# Fitting an antibody to a DUF7738 domain

A protein surface that mixes charged, polar and nonpolar groups poses a difficult chemical problem. A binder must cover the nonpolar patches while replacing the hydrogen bonds that nearby polar groups otherwise make with water. The site considered here, on a DUF7738 domain-containing protein from Herbaspirillum, is such a surface: its strands and loops present acidic side chains, hydroxyl groups, alanines and aromatic rings.

The binder is an antibody Fv, with heavy (HC) and light (LC) variable domains. Residues are numbered sequentially along each chain rather than by an antibody convention. All structures and binding effects are computed predictions, with no experimental measurement behind them.

Target sequence: MQEHIITSYVGVGPLKFGMTRDEVHQILGEPLSVDKSWCSEELTEYWSENGLQLTYSETDERLLEISLYPNLQNVQLNGLKLFEVPGRYAFKVLHDWDDAPLAIAGATIFLKLGLAAGGFLHDDDDDKAIAVFAKGRWDDFA

Starting Fv: VH: QVQLQHSGGGLEQPGGSLRISCAASGFKLGNRPSSWVRQAPGKGLQWVSTIDGHLGSTHYADSVRGRFTVSRDTSKNMVYLQMNSLRVEDTALYYCVKEQDRDLFWGQGTLVTVSS VL: DIQMTQSPATLSVSPGETVTLSCRASQSISRYLAWYRHKAGQAPMILVSGASDRASGAPARFSGSGYGTEFTLTITSLQSEDFAVYYCLQLNNDIMTFGQGTKVEVK

Folding the sequences together gives this model.
């Protein structure tokens, strides 16, 4: 997968929220590793070191979150290449698109955009992360 | 096989600073929490801090808030604890702990000693 | 914040005995509780996760139960390696809360 175009609350490129693991594997092939969360019992699959990570619901193993890291090519939302411009600039543009995000312990949740951003205001560009999530996942976040 | 390798540690004076680190191999630090847990001599296990692997959210025990900073480098599978304004009561064996597959994986620990 | 309280603080027993350790949470943590055995000089070893799911490396003599606020660990037929400190632990909202530990020592 060489294009990572974010569509808020829908998915990233060919990956759509609600997909089964089998449907994802037909697109991406087999993951490098798999683990299960202690608390939520959600399953996470990994395709590259510090690149693409997919989290599935505990109850029916349907795709609910896609995590994107700076090793990925062409990660973009609305034409903004999130890992290819200065982090503070990308963060400002996201904040212009959603002017009331939630600030939680070092991460910023843009509910209007269906994503969370971390590390964009840090000096180290490798700290950046984007989590794109399905509708309803973070709605009750206080 | 999953392994957590500690480095750093040692002797410091009260008011000093020290950075300890933990390298993961055999798995990613990913979207699961990485934590620091310590054990002072003759005491139980005490949670110190957590960084959520997903977005880098940080959490701290009250006893270290404002003095310790947890951070991570996901491209290098490293987690760090920067310890500032050290106190004698910070003397402990410090473990890094990573959640994976319904378990918490523990490093071997590194000793931090704070004494006059 | 959630408080985890273990009882008893110390338990003096002979090898071969069966013991039960208790852990109480100050508010419900559902099934999200683990039990660890910690011997000095070693990393803690998981025994039970999810309140009652014995860890794959844990001996069959260990069993856990409980839900909500009250949890127990039962150790049947204590072996020499079981004289150690036992911790209950919950992980909630990216914080870890340990009980203060129960020391199981030889009488």
């Amino acid at each position: 997968m060489q294009e990572h175009i974010i569509t808020s609350y829908v998915g990233v490129g060919p990956l759509k929220f609600g997909m089964t693991r089998d449907e994802v594997h037909q697109i991406l092939g087999e993951p490098l590793s798999v683990d299960k969360s202690w608390c939520s019992e959600e399953l996470t699959e990994y395709w590259s070191e510090n690149g693409l990570q997919l989290t599935y619901s505990e109850t029916d193993e349907r795709l609910l979150e896609i995590s994107l890291y700076p090793n990925l090519q062409n990660v973009q939302l609305n034409g903004l290449k999130l890992f290819e411009v200065p982090g503070r600039y990308a963060f400002k543009v996201l904040h212009d698109w959603d002017d009331a995000p939630l600030a939680i312990a070092g991460a910023t949740i843009f509910l209007k955009l269906g994503l969370a951003a971390g590390g964009f205001l840090h000096d180290d560009d490798d700290d950046k992360a984007i989590a794109v999530f399905a509708k309803g996942r973070w709605d009750d976040f206080a | 096989q999953v392994q957590l390798q500690h480095s750093g540690g040692g002797l410091e004076q009260p008011g000093g600073s020290l950075r300890i680190s933990c390298a993961a191999s055999g798995f990613k630090l990913g979207n699961r929490p990485s934590s620091w847990v310590r054990q002072a001599p003759g005491k139980g296990l005490q949670w110190v801090s957590t960084i959520d692997g997903h977005l880098g959210s940080t959490h701290y025990a009250d006893s270290v808030r404002g003095r310790f900073t947890v951070s991570r480098d996901t491209s290098k599978n490293m987690v760090y604890l920067q310890m500032n304004s050290l106190r004698v009561e910070d003397t402990a064996l410090y473990y890094c702990v990573k959640e994976q597959d319904r378990d918490l994986f523990w490093g071997q620990g590194t000793l931090v000693t704070v004494s006059s | 914040d959630i408080q985890m309280t273990q009882s008893p603080a110390t338990l003096s027993v002979s090898p071969g005995e069966t013991v039960t350790l208790s852990c109480r949470a100050s508010q419900s943590i559902s099934r999200y509780l683990a039990w660890y055995r910690h011997k000095a000089g070693q990393a803690p070893m998981i025994l039970v996760s999810g309140a009652s799911d014995r860890a794959s490396g844990a001996p069959a003599r260990f069993s856990g139960s409980g839900y909500g606020t009250e949890f127990t660990l039962t150790i049947t037929s204590l072996q020499s390696e079981d004289f150690a400190v036992y911790y209950c632990l919950q992980l909630n909202n990216d914080i870890m809360t340990f009980g203060q530990g129960t020391k199981v020592e030889v009488k």

Each design is made from the best one so far, the incumbent, and compared with it. Binder residues carry the prefix HC or LC, and residues without a prefix belong to the target.

## CDR-H1 and the strand around Asp35

The first design combines HC G30Q with LC L91Y, and it comes out behind in the prediction. In the starting Fv, HC Gly30 of CDR-H1 only grazes Tyr46, Gln53 and Tyr69, while LC Leu91 of CDR-L3 rests against Trp38. Both replacements add bulk, so crowding is plausible. However, the variant has no reliably predicted placement on the target, and neither change can be singled out. The starting Fv remains the incumbent.

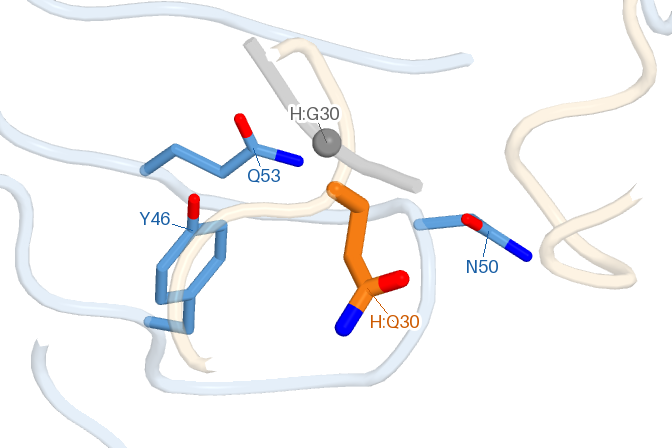
HC G30Q overlaid near target Tyr46, Asn50 and Gln53, with the old side chain gray, the new one orange and target residues blue, as in the other close-ups. Only one of the repeated predictions is pictured each time, with dashes for its possible hydrogen bonds; the description keeps to bonds found in a majority of the models.

With HC R32E and HC D103V, the modelled interaction gets weaker. HC Arg32 forms a salt bridge with Asp35, packs against Asp35 and Ser37, and hydrogen bonds to Thr44 and the Glu42 backbone. HC Asp103, in CDR-H3, merely brushes Trp38. Glutamate would put a negative charge beside Asp35, which makes the charge reversal the likelier cause. That remains an inference, since the pair is tested together and its binding geometry is uncertain.

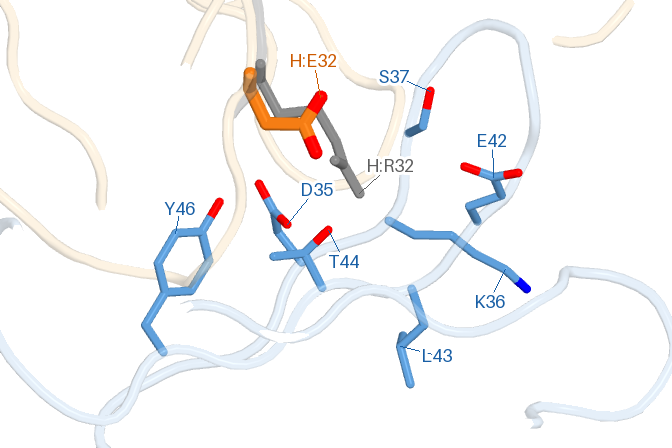
HC R32E overlaid near target Asp35, Ser37, Glu42 and Thr44.

Pairing HC K28I with HC L29P puts the design far ahead in the prediction. HC Lys28 lay against Glu49, and HC Leu29 had no consistent partner. Now HC Ile28 packs on Ser33, and the backbone of HC Pro29 hydrogen bonds to the same residue. Nearby, HC Arg32 trades its packing on Asp35 and Ser37, and its bond to Glu42, for packing on Tyr46. New hydrogen bonds also link HC Thr74 to Asp126 and HC Arg102 to Trp38.

Proline restricts backbone rotation and isoleucine offers a compact nonpolar surface, so together they may settle CDR-H1 against this strand. Their separate shares are unknown. Both are carried forward in the new incumbent.

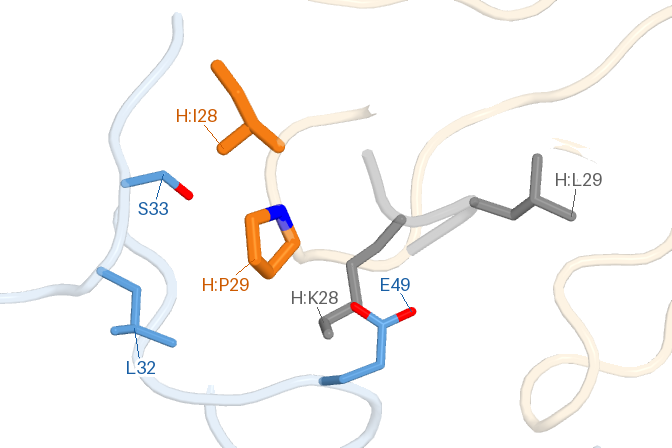
HC K28I and L29P, with the two designs superposed, near target Leu32, Ser33 and Glu49.

## Around the Trp38 loop

The modelled interaction becomes much weaker with HC G53A and LC Y32L. HC Gly53 of CDR-H2 lightly touches Tyr69. LC Tyr32 of CDR-L1 packs against Trp38 and Cys39 and hydrogen bonds to the Cys39 backbone. Leucine has neither the flat ring nor the hydroxyl for this role, and alanine may restrict a backbone that needs glycine's freedom. Either could matter, and the model cannot place the variant with confidence.

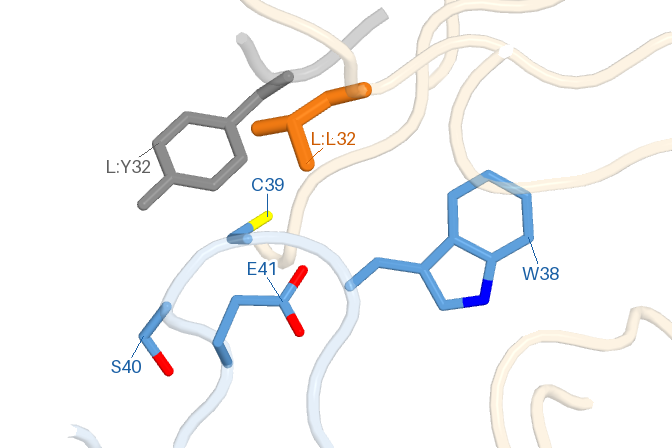
LC Y32L beside target Trp38, Cys39, Ser40 and Glu41.

A design carrying LC L89E and LC D94N comes out ahead in the prediction. Neither CDR-L3 position makes a steady contact with the target, before or after replacement. Elsewhere, HC Asn31 gains packing on Asn50, a close approach between the like charges of HC Asp73 and Asp124 disappears, and LC Ala34 loses touch with Trp38. The benefit is presumably indirect, and the contacts do not reveal how either replacement produces it. This design becomes the incumbent.

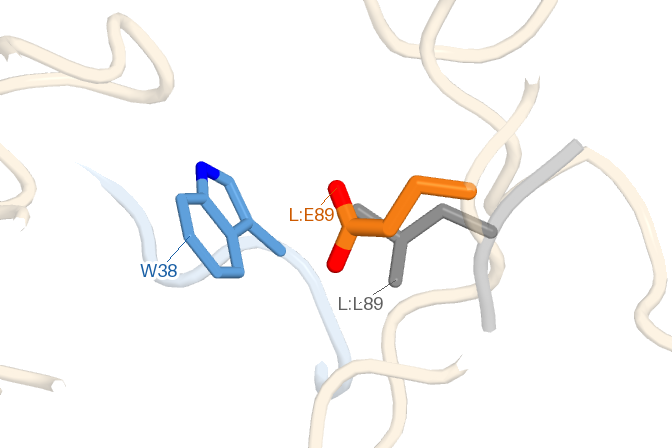
LC L89E shown with target Trp38.

HC E99S together with LC L91F weakens the modelled interaction. HC Glu99 of CDR-H3 packs on Ser37 and hydrogen bonds to the Trp38 backbone, whereas the shorter serine only packs on Trp38. LC Phe91 touches Trp38 just as leucine did. HC Arg102 loses both its packing and its backbone hydrogen bond with that tryptophan, and new CDR-H1 contacts with Glu49 and Ser33 apparently do not compensate. The pair seems to disturb the fit around Trp38.

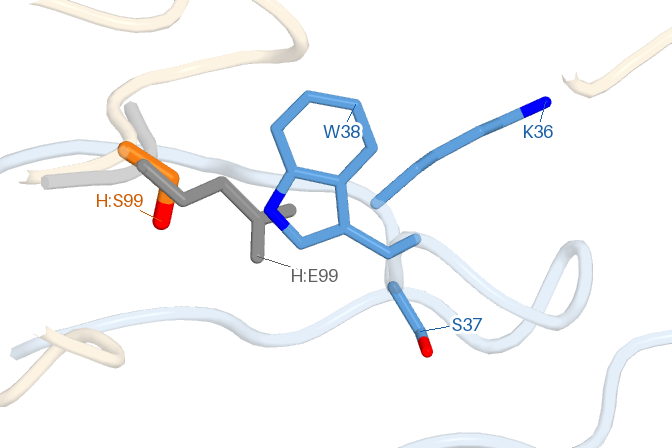
HC E99S beside target Lys36, Ser37 and Trp38.

Next, HC D101N with LC N92F falls behind in the prediction. HC Asp101 lies close to Asp35, so a neutral amide might be expected to help. Asparagine does remove the pairing of like charges while keeping the packing and backbone hydrogen bond. But LC Phe92 finds no steady partner where asparagine grazed Cys39, and HC Arg102 stops packing on Trp38, although HC Thr74 and LC Ala34 gain contacts. Any benefit of removing the charge may be masked by the accompanying replacement.

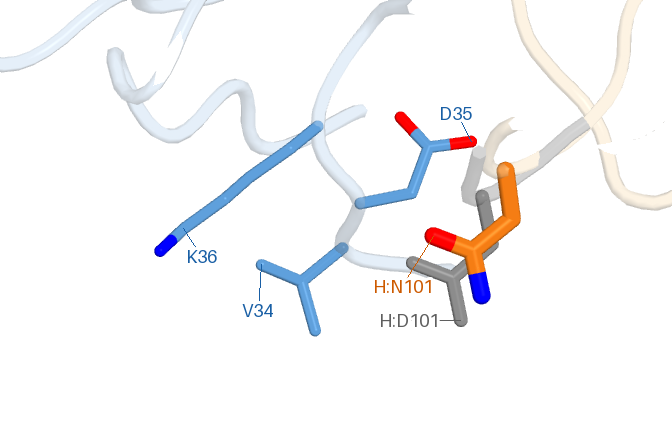
HC D101N beside target Val34, Asp35 and Lys36.

The single replacement HC R102Y leaves the modelled interaction about the same. Arginine packs along Lys36, Ser37 and Trp38, makes a backbone hydrogen bond to Trp38 and forms a salt bridge with Glu41. Tyrosine retains only the packing on Lys36 and Trp38. The tie suggests that a long or broad side chain covering this surface can do without the salt bridge. The incumbent keeps its arginine.

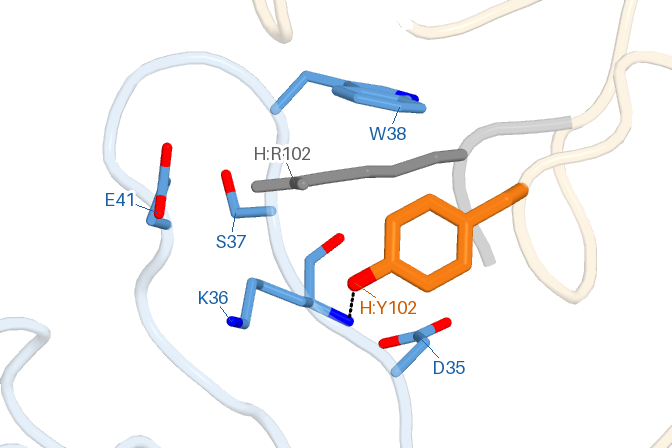
HC R102Y beside target Lys36, Ser37, Trp38 and Glu41.

## CDR-H1 and CDR-H2 on the strands and neighboring loops

With HC N31L alone, the design comes out behind in the prediction. HC Asn31 hydrogen bonds to the Asn50 backbone, bonds to Gln53 through both side chain and backbone, and packs against Asn50 and Tyr69. Leucine packs on Asn50, Gln53 and Tyr69 but makes none of those hydrogen bonds. Although similar in size, it appears to be a poor substitute for an amide that can both donate and accept.

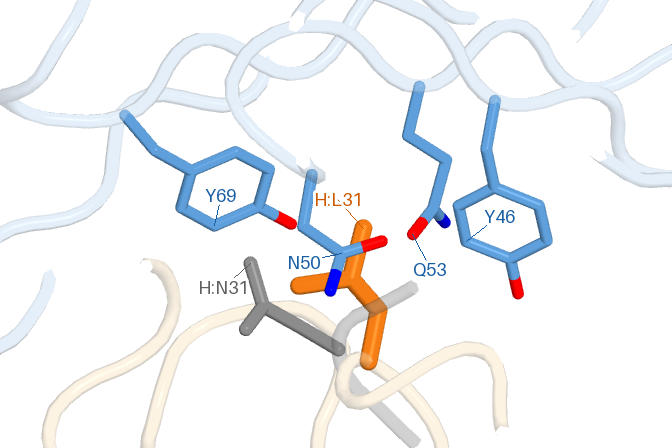
HC N31L among target Tyr46, Asn50, Gln53 and Tyr69.

HC H54M makes the modelled interaction much weaker. In the incumbent, HC His54 hydrogen bonds to Glu65 through its side chain and to Tyr69 through its backbone. Methionine exchanges a rigid polar ring for a flexible nonpolar chain. Its contacts cannot be read because the variant's placement is unreliable, but the result suggests that histidine's shape or polarity suits this part of CDR-H2.

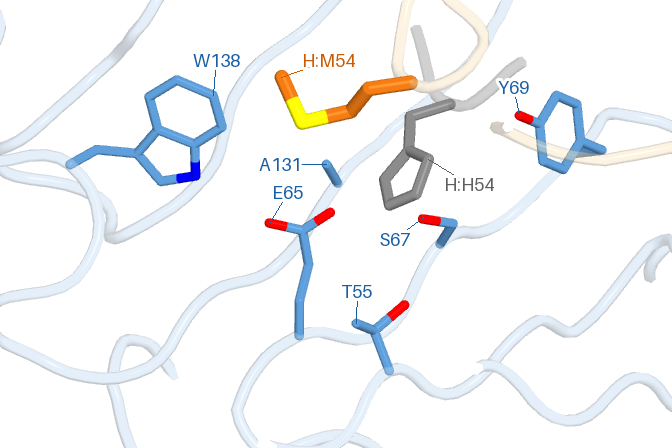
HC H54M near target Thr55, Glu65, Ser67 and Tyr69.

Replacement HC G30T leaves the design behind in the prediction. The glycine backbone hydrogen bonds to Asn50, while threonine packs on Tyr46 instead. Its neighbors shift too: HC Asn31 loses its bonds to Gln53, and HC Arg32 moves its packing from Tyr46 to Ser37. A side chain here seems to displace the loop from its polar partners, which is also consistent with the earlier design containing HC G30Q.

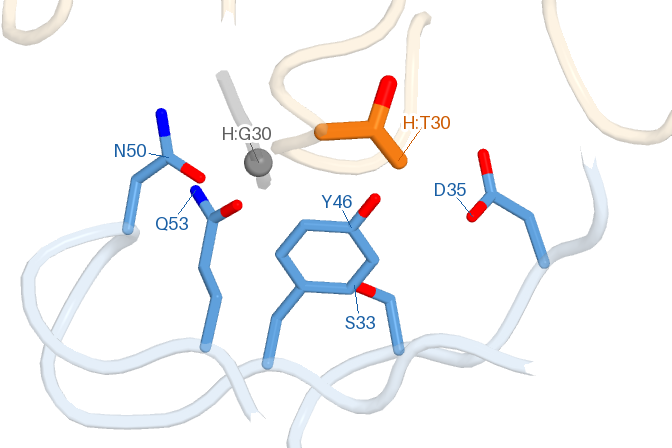
HC G30T near target Tyr46, Asn50 and Gln53.

Combining HC N31D and LC L91P sends the design far behind in the prediction. Aspartate keeps the shape of HC Asn31 but adds a charge and cannot donate a side-chain hydrogen bond to the Asn50 backbone. Proline would constrain CDR-L3 where LC Leu91 meets Trp38. No dependable complex emerges, so the causes cannot be separated, though both replacements tried at HC position 31 remove the amide.

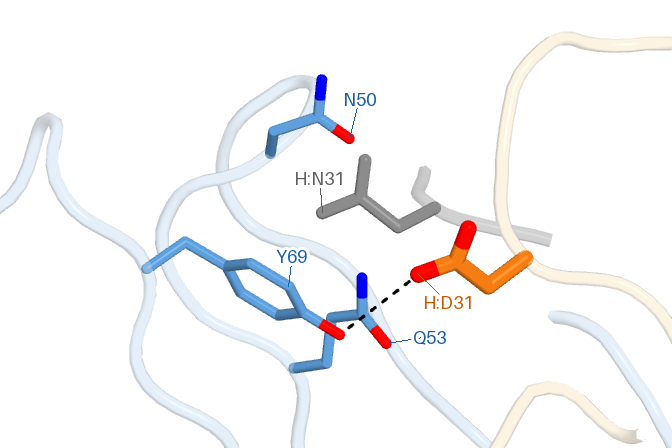
HC N31D beside target Asn50, Gln53 and Tyr69.

For HC L55P with LC Y32V, the modelled interaction is much weaker. HC Leu55 covers a nonpolar patch formed by Ala107, Ala116, Ala117, Ala129 and Ala131, and LC Tyr32 lies against Trp38 and Cys39. Proline and valine are both shorter than the residues they replace and would probably cover less of these surfaces. The variant's position on the target is uncertain, and either change could account for the loss.

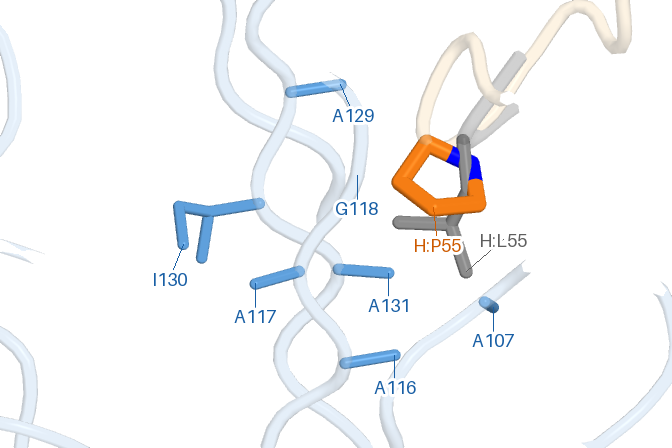
HC L55P near target Ala107, Ala116, Ala117, Ala129 and Ala131.

On its own, HC H59K comes out far behind in the prediction. HC His59 of CDR-H2 makes only glancing contact with Ala105, yet the lysine variant cannot be positioned reliably. So small a contact does not explain so large an effect. The histidine may support the antibody's own loop structure.

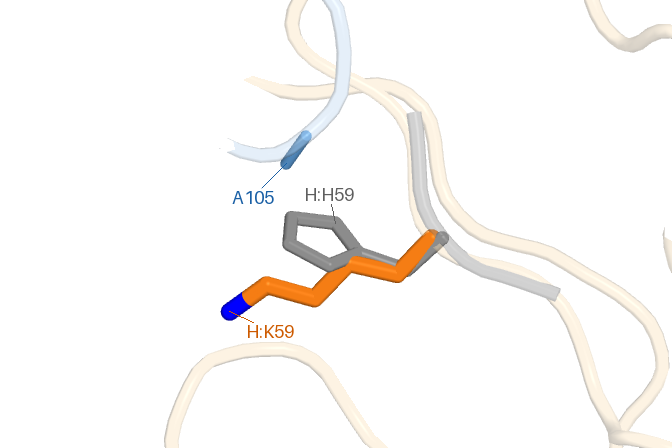
HC H59K overlaid near target Ala105.

With HC P33A, the modelled interaction gets stronger. Neither proline nor alanine makes steady contact with the target from this CDR-H1 position. The adjacent HC Arg32, however, gains a hydrogen bond to Ser33 and packing on Asp35, and HC His54 now packs on Thr44. Hydrogen bonds are lost from HC His54 to Glu65, HC Glu99 to Trp38 and HC Asp101 to Asp35. Removing proline's constraint may let the loop seat its arginine better. The design becomes the incumbent.

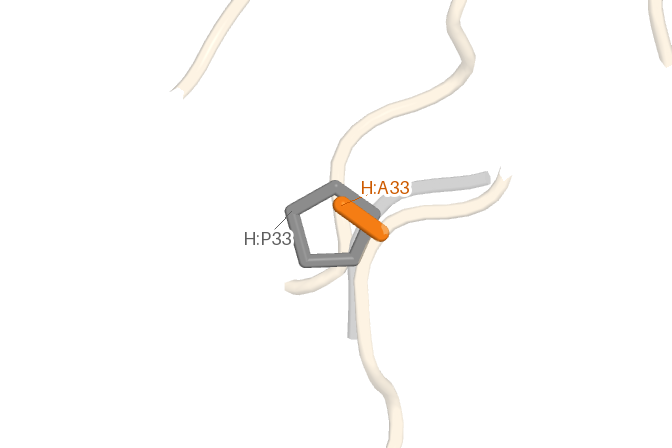
HC P33A, with no target residue close enough to be drawn.

## The whole interface

The best design overall carries HC K28I, L29P and P33A with LC L89E and D94N. It comes out far ahead of the starting Fv in the prediction, and its interface is modelled with confidence.

Final Fv: VH: QVQLQHSGGGLEQPGGSLRISCAASGFIPGNRASSWVRQAPGKGLQWVSTIDGHLGSTHYADSVRGRFTVSRDTSKNMVYLQMNSLRVEDTALYYCVKEQDRDLFWGQGTLVTVSS VL: DIQMTQSPATLSVSPGETVTLSCRASQSISRYLAWYRHKAGQAPMILVSGASDRASGAPARFSGSGYGTEFTLTITSLQSEDFAVYYCEQLNNNIMTFGQGTKVEVK

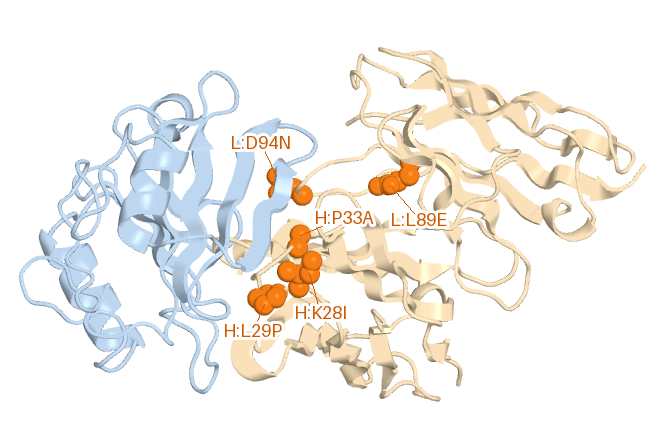
The final complex, with the target pale blue, the binder pale orange and side chains that differ from the start as orange spheres.

In CDR-H1, the predictions favor HC Ile28 and Pro29 as a pair against Leu32 and Ser33, glycine at HC position 30, and a neutral amide at HC position 31 for Asn50 and Gln53. HC Arg32 supplies a positive charge for Asp35, with alanine preferred to proline after it. In CDR-H2, they favor retaining HC His54 and His59, along with the nonpolar reach of HC Leu55 over the alanine patch. Around Trp38, they favor the aromatic LC Tyr32 and aliphatic LC Leu91, while HC position 102 accepts arginine or tyrosine. The support for HC Arg32, HC Leu55, LC Tyr32 and LC Leu91 comes from their contacts and from paired replacements, so it is less direct. The noncontacting pair LC Glu89 and Asn94 is also favored.

The predictions argue against adding bulk at HC position 30, trading the polar HC Asn31 or His54 for nonpolar side chains, and, more tentatively, putting an acid at HC position 32 or shortening the side chains that cover the nonpolar patches.